# Side-chain replacements in a minibinder against DNA topoisomerase IV

The target was DNA topoisomerase IV from Flavobacteriales.

Target sequence: MRKILIIAFLFVSCYKVERNCIDFKTGVFEFSSLVNDSLVSSTFTRTNDFEIEFFNGIKDSSSIKWVNNCEFLLTKLNPRTNQERRPVRIKMLRTYGDSYDFEFSQVNDPQKISRGTVRRISNL

Starting minibinder sequence: SISAYSLRMMALNTVQIAGLRREIAQKKAEGAEKYEEEIEELEAELEENQEELAQYEEMLAQQ

A model of the two together, with the target as the first chain:
């Protein structure tokens, strides 16, 4: 009995939470992060080819290059700083409901990673 | 308002600053004179990240 339950736990521990990253390839999304202990939120649109934002009435875009179904590179089309000239990598770690958790890094320094959650607020 | 791109970059800068400070402290403890050149490079990277974060914070404060 106990050994059979231990074997069943081993099989369950090999079960991976299914990531359905394809469902999040496009849409309108909200990202929130803490800045000086206050929650700050922003929205963006992801199409097949671009992430698009409107900031102070200006359209701001990054091109998308998918590495696999769950991981993509963003390159800002009109970078304003040296940091923005660096391509960034986003990897969806898991999906659940209308949200996904992700890792964010610059491709030139992949060991420096921040993490966050994004929620889809509408489809395209 | 602030762009989602900028908000993600601020979060990354914050993580990078914390990591660089720890690495600099470790190298200084191991041998500040022995690792002088490496420490100088790390301190320059730290300053760059601090300047970038301050730039984003200023943009956020103006809105």
């Amino acid at each position: 009995m106990r050994k059979i339950l231990i074997i069943a736990f081993l099989f369950v521990s090999c079960y991976k939470v299914e990531r359905n990253c394809i469902d999040f390839k496009t849409g309108v999304f909200e990202f929130s992060s803490l800045v000086n202990d206050s929650l700050v939120s922003s929205t963006f649109t992801r199409t097949n080819d671009f992430e698009i934002e409107f900031f102070n009435g200006i359209k701001d875009s990054s091109s998308i290059k998918w590495v696999n179904n769950c991981e993509f590179l963003l390159t800002k089309l009109n970078p304003r700083t040296n940091q923005e000239r660096r391509p960034v990598r986003i990897k969806m770690l898991r999906t659940y409901g209308d949200s996904y958790d992700f890792e964010f890094s610059q491709v030139n320094d992949p060991q420096k990673i921040s993490r966050g959650t994004v929620r889809r607020i509408s489809n395209l | 308002s602030i762009s989602a791109y900028s908000l993600r970059m601020m979060a990354l800068n914050t993580v990078q600053i914390a990591g660089l400070r720890r690495e600099i402290a470790q190298k200084k403890a191991e041998g500040a004179e022995k690792y002088e050149e490496e420490i100088e490079e790390l301190e320059a990277e730290l300053e760059e990240n601090q300047e970038e974060l301050a730039q984003y914070e200023e943009m956020l404060a103006q809105q």

Every structure and binding effect described here was computed, and none was measured.

Trial 1. For binding to the target, Ser3Val was predicted to be strongly detrimental relative to the starting design, which served as the first template. Ser3, in the binder's opening loop, had rested against target Phe55. The variant could not be placed reliably on the target, so its contacts were unknown. Valine branches close to the backbone and may have been hard to accommodate in this loop. The template stayed unchanged.

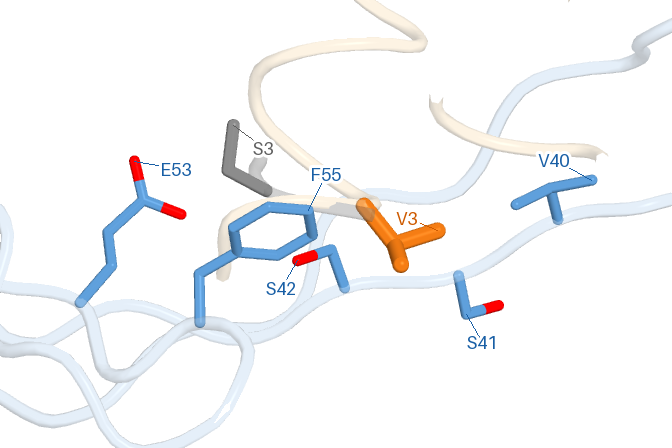
Ser3Val, laid onto the starting pose near target Ser42, Glu53 and Phe55, with the old side chain gray, the new one orange and target residues blue. Only one of the repeated predictions is pictured each time, with dashes for its possible hydrogen bonds; the description keeps to bonds found in a majority of the models.

Trial 2. The Glu52Ser/Gln55Met change seemed to help predicted binding greatly, and the variant became the template. In the binder's second helix, Ser52 kept the hydrogen bond that glutamate had made to target Gln83, while Met55 packed against target Thr81, which glutamine had only grazed. Binder Asn49 also gained a hydrogen bond to target Gln83, and binder Glu23 a salt bridge to target Lys112. A compact, uncharged hydrogen-bonding group and better nonpolar packing could each have contributed, but the pair did not separate them.

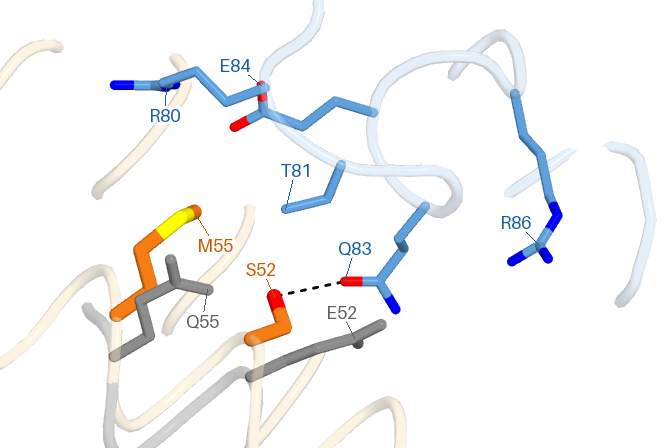
Glu52Ser/Gln55Met beside target Arg80, Thr81, Gln83, Glu84 and Arg86.

Trial 3. With Tyr5Lys, the modelled complex seemed much more loosely bound, and the replacement was dropped. Tyr5, early in the binder's first helix, had lain against target Lys76 and Glu84. Lysine kept the backbone hydrogen bond to target Glu53 and added a salt bridge to it, but shifted toward target Asp60 and Ser62. Charged groups pay a price for shedding water, and the new pairing probably could not make up for the ring's broad packing.

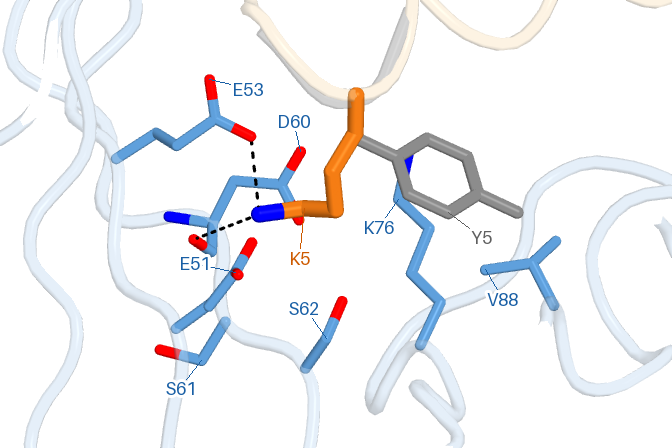
Tyr5Lys among target Glu53, Asp60, Ser62 and Lys76.

Trial 4. Predicted binding by the Ser3Lys/Leu7Glu variant trailed far behind that of the template. Binder Ser3 had only skimmed the target in this template, whereas Leu7, in the first helix, had nestled among target Phe31, Ser33, Val40 and Ser41. No dependable arrangement emerged for the variant. Putting a carboxylate against that partly hydrophobic patch was a plausible cause, although the lysine could also have been responsible.

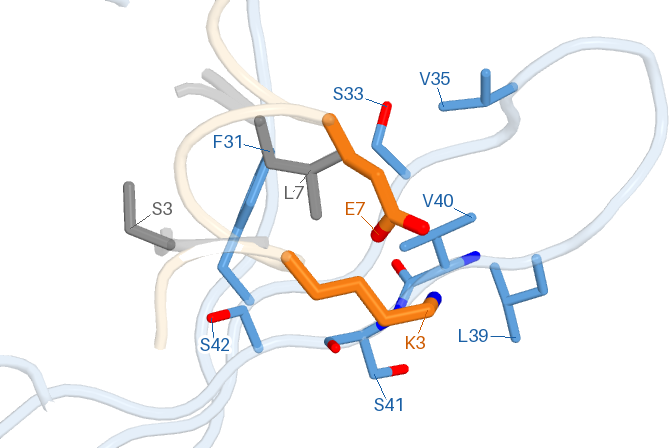
Ser3Lys/Leu7Glu, laid onto the template's pose near target Phe31, Ser33, Val40 and Ser42.

Trial 5. Ile2Leu/Tyr5Thr was computed to be detrimental to binding. Binder loop position 2 held target Ser42 through a backbone hydrogen bond with either side chain. Thr5 hydrogen-bonded to target Glu53 and still touched target Lys76, but no longer reached target Glu84. As with lysine, an added polar contact apparently failed to replace the tyrosine ring, though a cost from Leu2 could not be excluded.

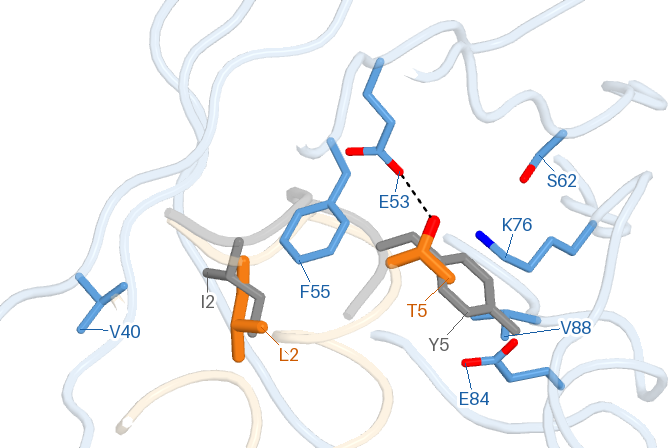
Ile2Leu/Tyr5Thr with target Val40, Glu53, Lys76 and Glu84.

Trial 6. The Ile2Met/Met59Phe change seemed to do little to predicted binding and was not kept. Binder Met2 preserved the backbone hydrogen bond to target Ser42, and Phe59, near the end of the second helix, leaned on target Arg80 as methionine had. Small packing gains and losses appeared along the first helix. Unless opposing effects cancelled, both positions could accept another hydrophobic side chain.

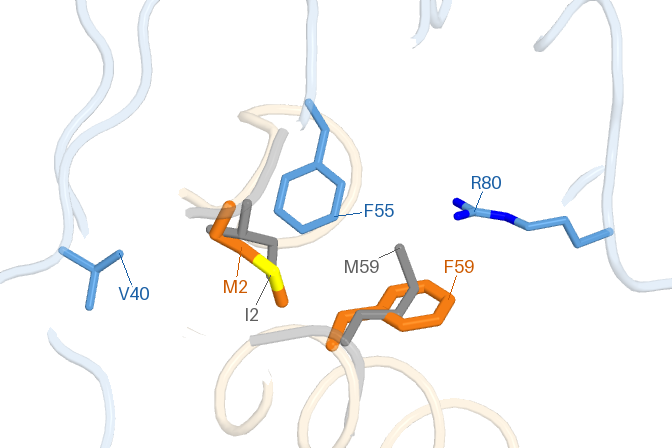
Ile2Met/Met59Phe with target Val40, Phe55 and Arg80.

Trial 7. With Ser3His/Glu48Thr, the modelled complex seemed about as tightly bound as before, so the template stood. Where serine had made little contact, binder His3 hydrogen-bonded to target Glu53 and Asp60 and packed against target Phe55. However, the binder's backbone hydrogen bonds to target Ser42 disappeared, and Thr48 in the second helix gave up glutamate's salt bridge to target Arg86. The gains and losses may have balanced.

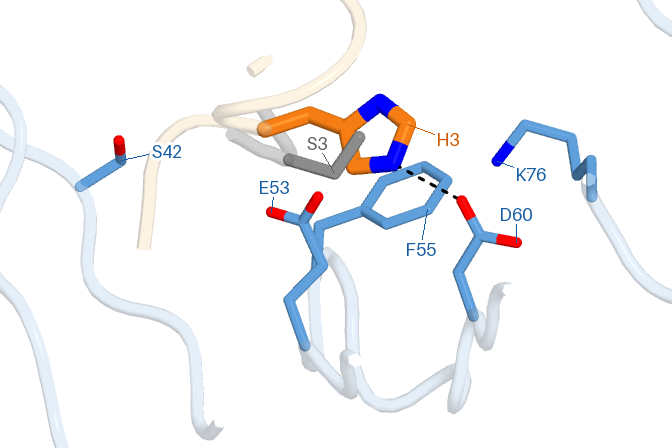
Ser3His near target Ser42, Glu53, Phe55 and Asp60.

Trial 8. Computed binding by the Tyr5Lys/Met55Gln variant fell far short of the template's. Binder Lys5 again formed a salt bridge with target Glu53, this time staying against target Lys76, but the packing with target Glu84 was gone. Returning position 55 to glutamine removed its contact with target Thr81. Because Tyr5Lys had been very costly alone, this trial said little about the separate worth of Met55.

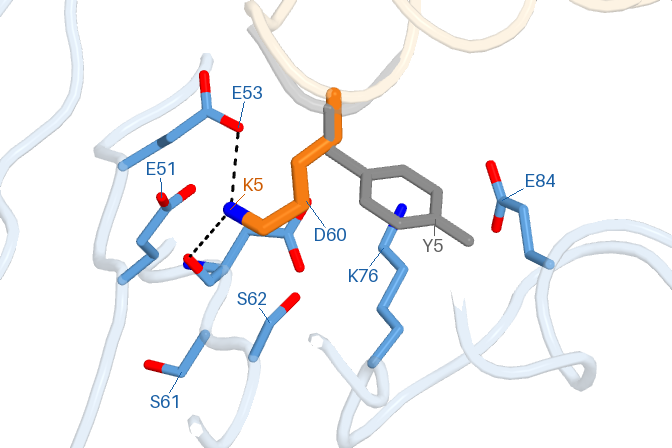
Tyr5Lys with target Glu53, Asp60, Lys76 and Glu84.

Trial 9. For binding to the target, Arg8Leu was predicted to be beneficial, and it entered the template. Arg8, in the binder's first helix, had packed against target Phe31, Phe102 and Phe104 while forming a salt bridge with target Glu51. Leucine gave up the bridge and kept the aromatic contacts, and binder Ala4 and Ala11 gained packing against the same cluster. This lone replacement suggested that the phenylalanine-lined pocket preferred a nonpolar side chain to a charge, even one with a partner.

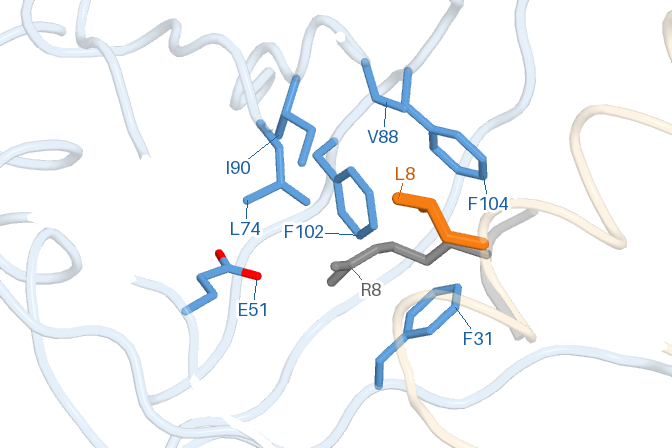
Arg8Leu among target Phe31, Glu51, Phe102 and Phe104.

Trial 10. The Asn13Leu/Tyr56Lys change seemed to hurt modelled binding. In the binder's first helix, Leu13 could touch target Gln83 but could not reproduce asparagine's hydrogen bond to it. In the second, Lys56 hardly reached target Glu84, to which tyrosine had been hydrogen-bonded. Binder Ser52 and Met55 also lost their respective holds on target Gln83 and Thr81. The pair appeared to unsettle this polar region, with neither replacement singled out.

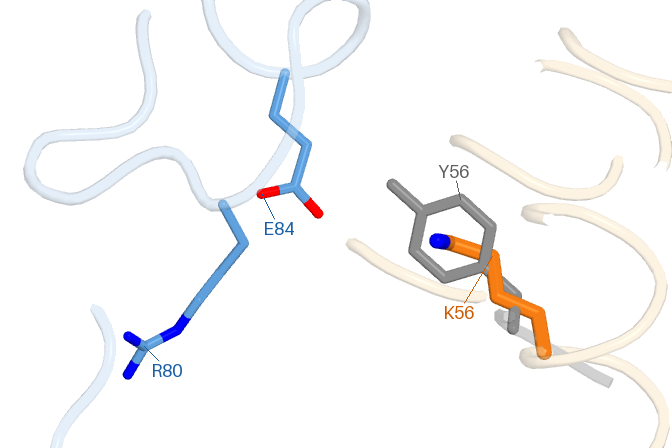
Tyr56Lys beside target Arg80 and Glu84.

Trial 11. With Ser6Glu/Leu7Val, the complex was predicted to be about as tightly bound as the template, and neither replacement was retained. In the first helix, binder Glu6 turned a glancing contact with target Arg80 into a salt bridge. The shorter Val7 still met target Phe31 and Val40 but no longer target Ser41. Either both effects were small, or the bridge offset the reduced packing.

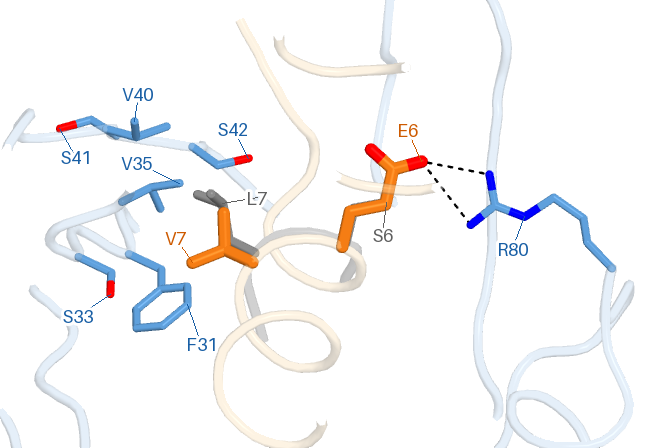
Ser6Glu/Leu7Val with target Phe31, Val40, Ser41 and Arg80.

Trial 12. Predicted binding by the Gln16Met/Leu20Gly variant surpassed that of the template, and both first-helix replacements were carried forward. Binder Gln16 had hydrogen-bonded to target Gln83 and Gln106 and touched target Lys112. Methionine surrendered those bonds and lay against target Gln106 and Lys112, whose methylene groups may have suited a flexible nonpolar neighbour. Position 20 only brushed target Lys112 before and after, so the contacts offered no role for glycine, although its contribution was not isolated.

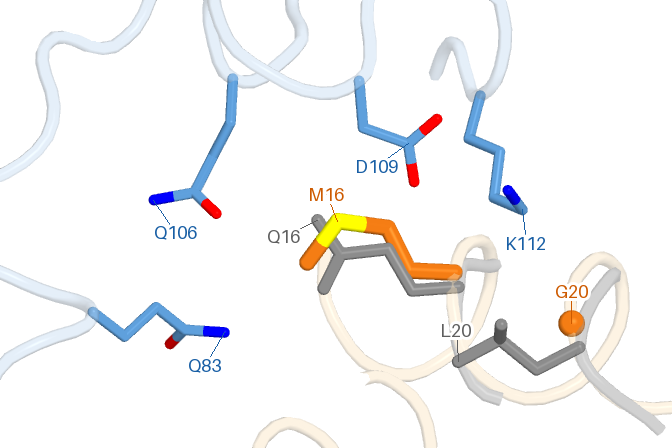
Gln16Met/Leu20Gly near target Gln83, Gln106, Asp109 and Lys112.

Trial 13. Asn13Leu/Ser52Glu was detrimental to computed binding. The binder lost the hydrogen bonds that Asn13 and Ser52 had made to target Gln83. Glu52 bonded to target Thr81 instead, but brought its negative charge close to target Glu84, and the salt bridge from binder Glu48 to target Arg86 disappeared. Repulsion and a poorer grip on target Gln83 were both reasonable explanations, consistent with the gain when Glu52 was removed in trial 2.

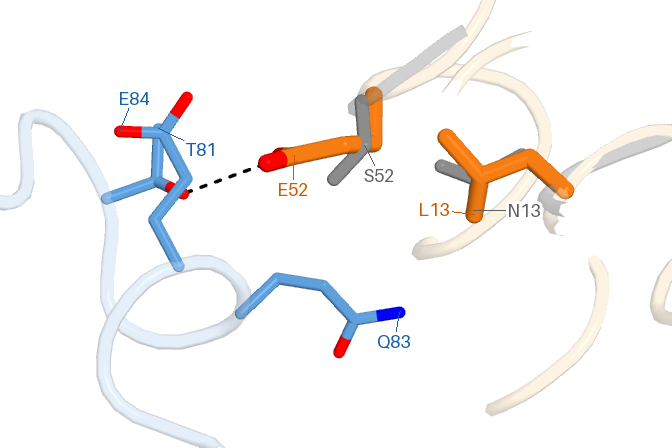
Asn13Leu/Ser52Glu around target Thr81, Gln83 and Glu84.

Trial 14. The Asn13Leu/Gly20Leu change was predicted to hurt binding. Binder Leu13 again lacked the hydrogen bond to target Gln83, and the restored Leu20 found no lasting contact. Between them, binder Val15 slipped off target Ser114 and binder Met16 off target Gln106. A further setback involving Leu13 pointed toward the value of asparagine, although this variant also undid part of trial 12.

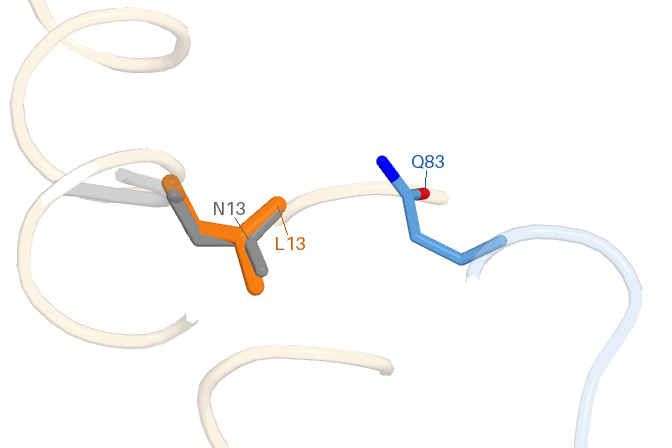
Asn13Leu beside target Gln83.

Trial 15. With Glu51Gln in the binder's second helix, the modelled complex seemed just as tightly bound, and the template was left alone. Neither side chain made a persistent contact with the target, and the rest of the interface was unchanged. Removing a charge that had no partner across the interface appeared to matter little.

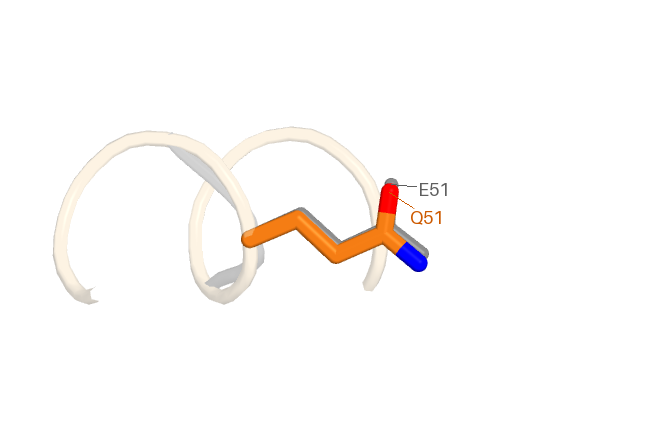
Glu51Gln on the binder, with no target residue near enough to draw.

Trial 16. Expected binding by the Gly20Asp/Tyr56Arg variant trailed that of the template. Binder Asp20 formed a salt bridge with target Lys112, which glycine had scarcely met, but also sat near the like charge of target Asp109. Arg56 exchanged tyrosine's hydrogen bond to target Glu84 for a salt bridge, and binder Met16 lost its packing with target Gln106. Repulsion, the cost of dehydrating new charges or the missing ring could have outweighed the added pairings.

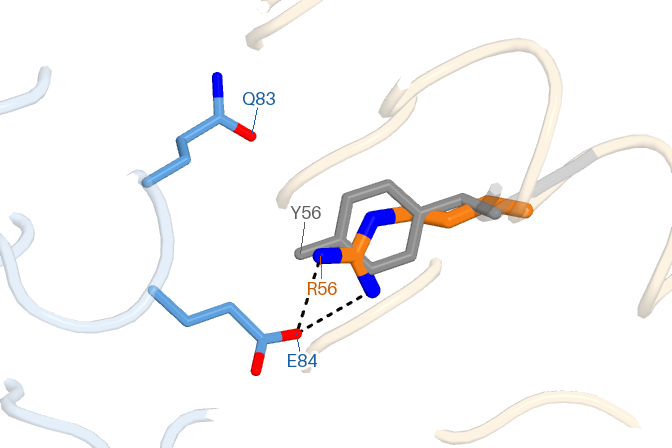
Tyr56Arg beside target Gln83 and Glu84.

Trial 17. For binding to the target, Leu12Trp/Asn13Tyr was modelled as detrimental. Leu12, midway along the binder's first helix, had rested on target Phe104 and Ser105. Tryptophan stayed on Phe104, spread to target Gln106 and Ser114, and hydrogen-bonded to the backbone of target Lys112. Meanwhile Tyr13 lost asparagine's hydrogen bond to target Gln83, and binder Val15 and Met16 lost some packing. The larger rings may have crowded their neighbours, or the loss of Asn13 may have been enough.

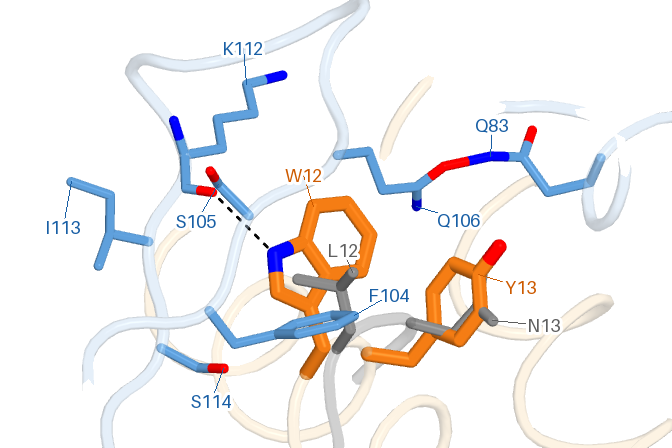
Leu12Trp/Asn13Tyr among target Gln83, Phe104, Gln106, Lys112 and Ser114.

Trial 18. The Ala4Arg/Met10Gln change in the first helix seemed to make no clear difference to predicted binding and was not adopted. Binder Arg4 retained alanine's backbone hydrogen bonds to target Ser42 and Glu53 and its contact with target Phe44, adding packing with target Phe31 and a salt bridge to target Glu51. Position 10 stayed at the fringe of target Val35. Packing lost by binder Leu7, Val15 and Met16 may have cancelled the additions.

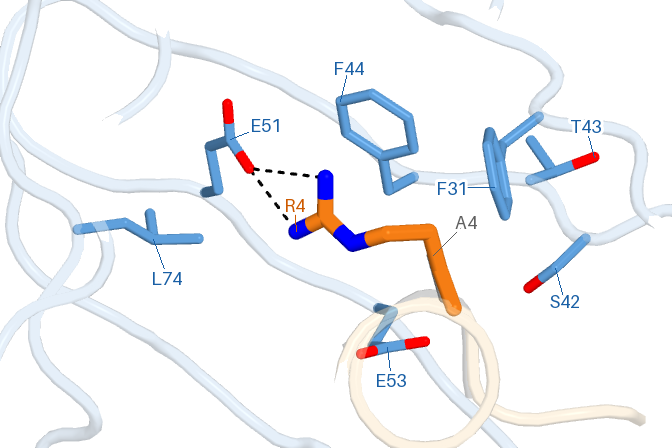
Ala4Arg among target Phe31, Ser42, Phe44, Glu51 and Glu53.

Trial 19. With Leu7His/Val15Trp, the computed complex seemed far more loosely bound. Binder His7 kept contact with target Phe31 and Ser33 but lost Val40 and Ser41. Farther along the first helix, Trp15 stayed against target Lys112 and traded target Ser114 for Ile113. The backbone hydrogen bonds from binder Ile2 to target Ser42 and from binder Tyr5 to target Glu53 also vanished. A more polar ring at position 7, extra bulk at position 15, or both may have displaced the helix.

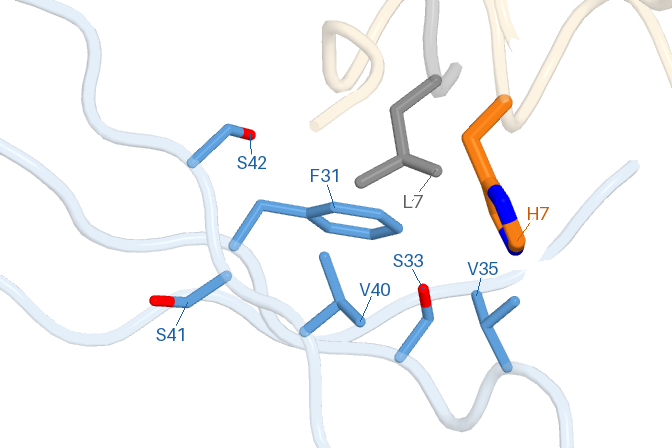
Leu7His near target Phe31, Ser33, Val40 and Ser41.

The best design overall was the template established in trial 12. It carried Arg8Leu/Gln16Met/Leu20Gly/Glu52Ser/Gln55Met, had a confidently modelled interface, and was predicted to bind far better than the starting design.

Final minibinder sequence: SISAYSLLMMALNTVMIAGGRREIAQKKAEGAEKYEEEIEELEAELEENQESLAMYEEMLAQQ

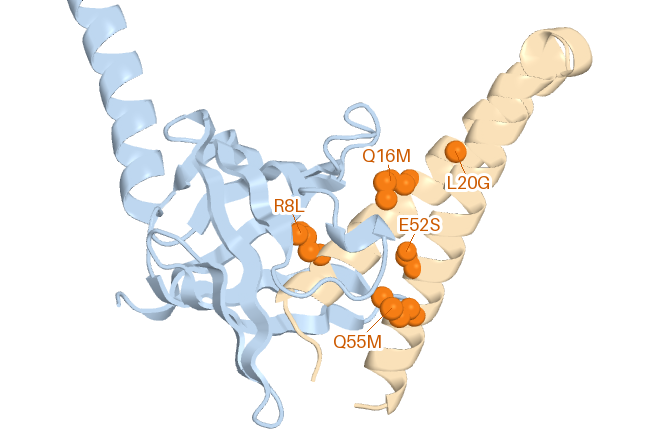
The whole final complex, with the target pale blue, the binder pale orange and the side chains that differ from the start as orange spheres.

The predictions favored a first helix that presented medium-sized nonpolar side chains to the target's strands. Binder Leu8 against target Phe31, Phe102 and Phe104 had the most direct support, and it was flanked by Leu7, Leu12 and Val15, with Met16 and Gly20 favored as a pair. Near the binder's start, the preferred design held target Ser42 and Glu53 through backbone hydrogen bonds and kept the ring of Tyr5 against target Lys76 and Glu84. Around target Gln83, it used small, neutral hydrogen-bonding residues, namely binder Asn13, Asn49 and Ser52. Nearby, binder Met55 covered target Thr81 and binder Tyr56 hydrogen-bonded to target Glu84.

Among single binder replacements, the predictions disfavored valine at position 3, lysine at 5 and arginine rather than leucine at 8. Less certainly, because the replacements came in pairs, they argued against polar or charged residues at 7, tryptophan at 12 or 15, the loss of Asn13, acids at 20 or 52, and basic residues in place of Tyr56. Replacements that made a new salt bridge of their own never yielded a better-ranked variant, so the models favored fitted nonpolar packing and preserved hydrogen bonds over added charge.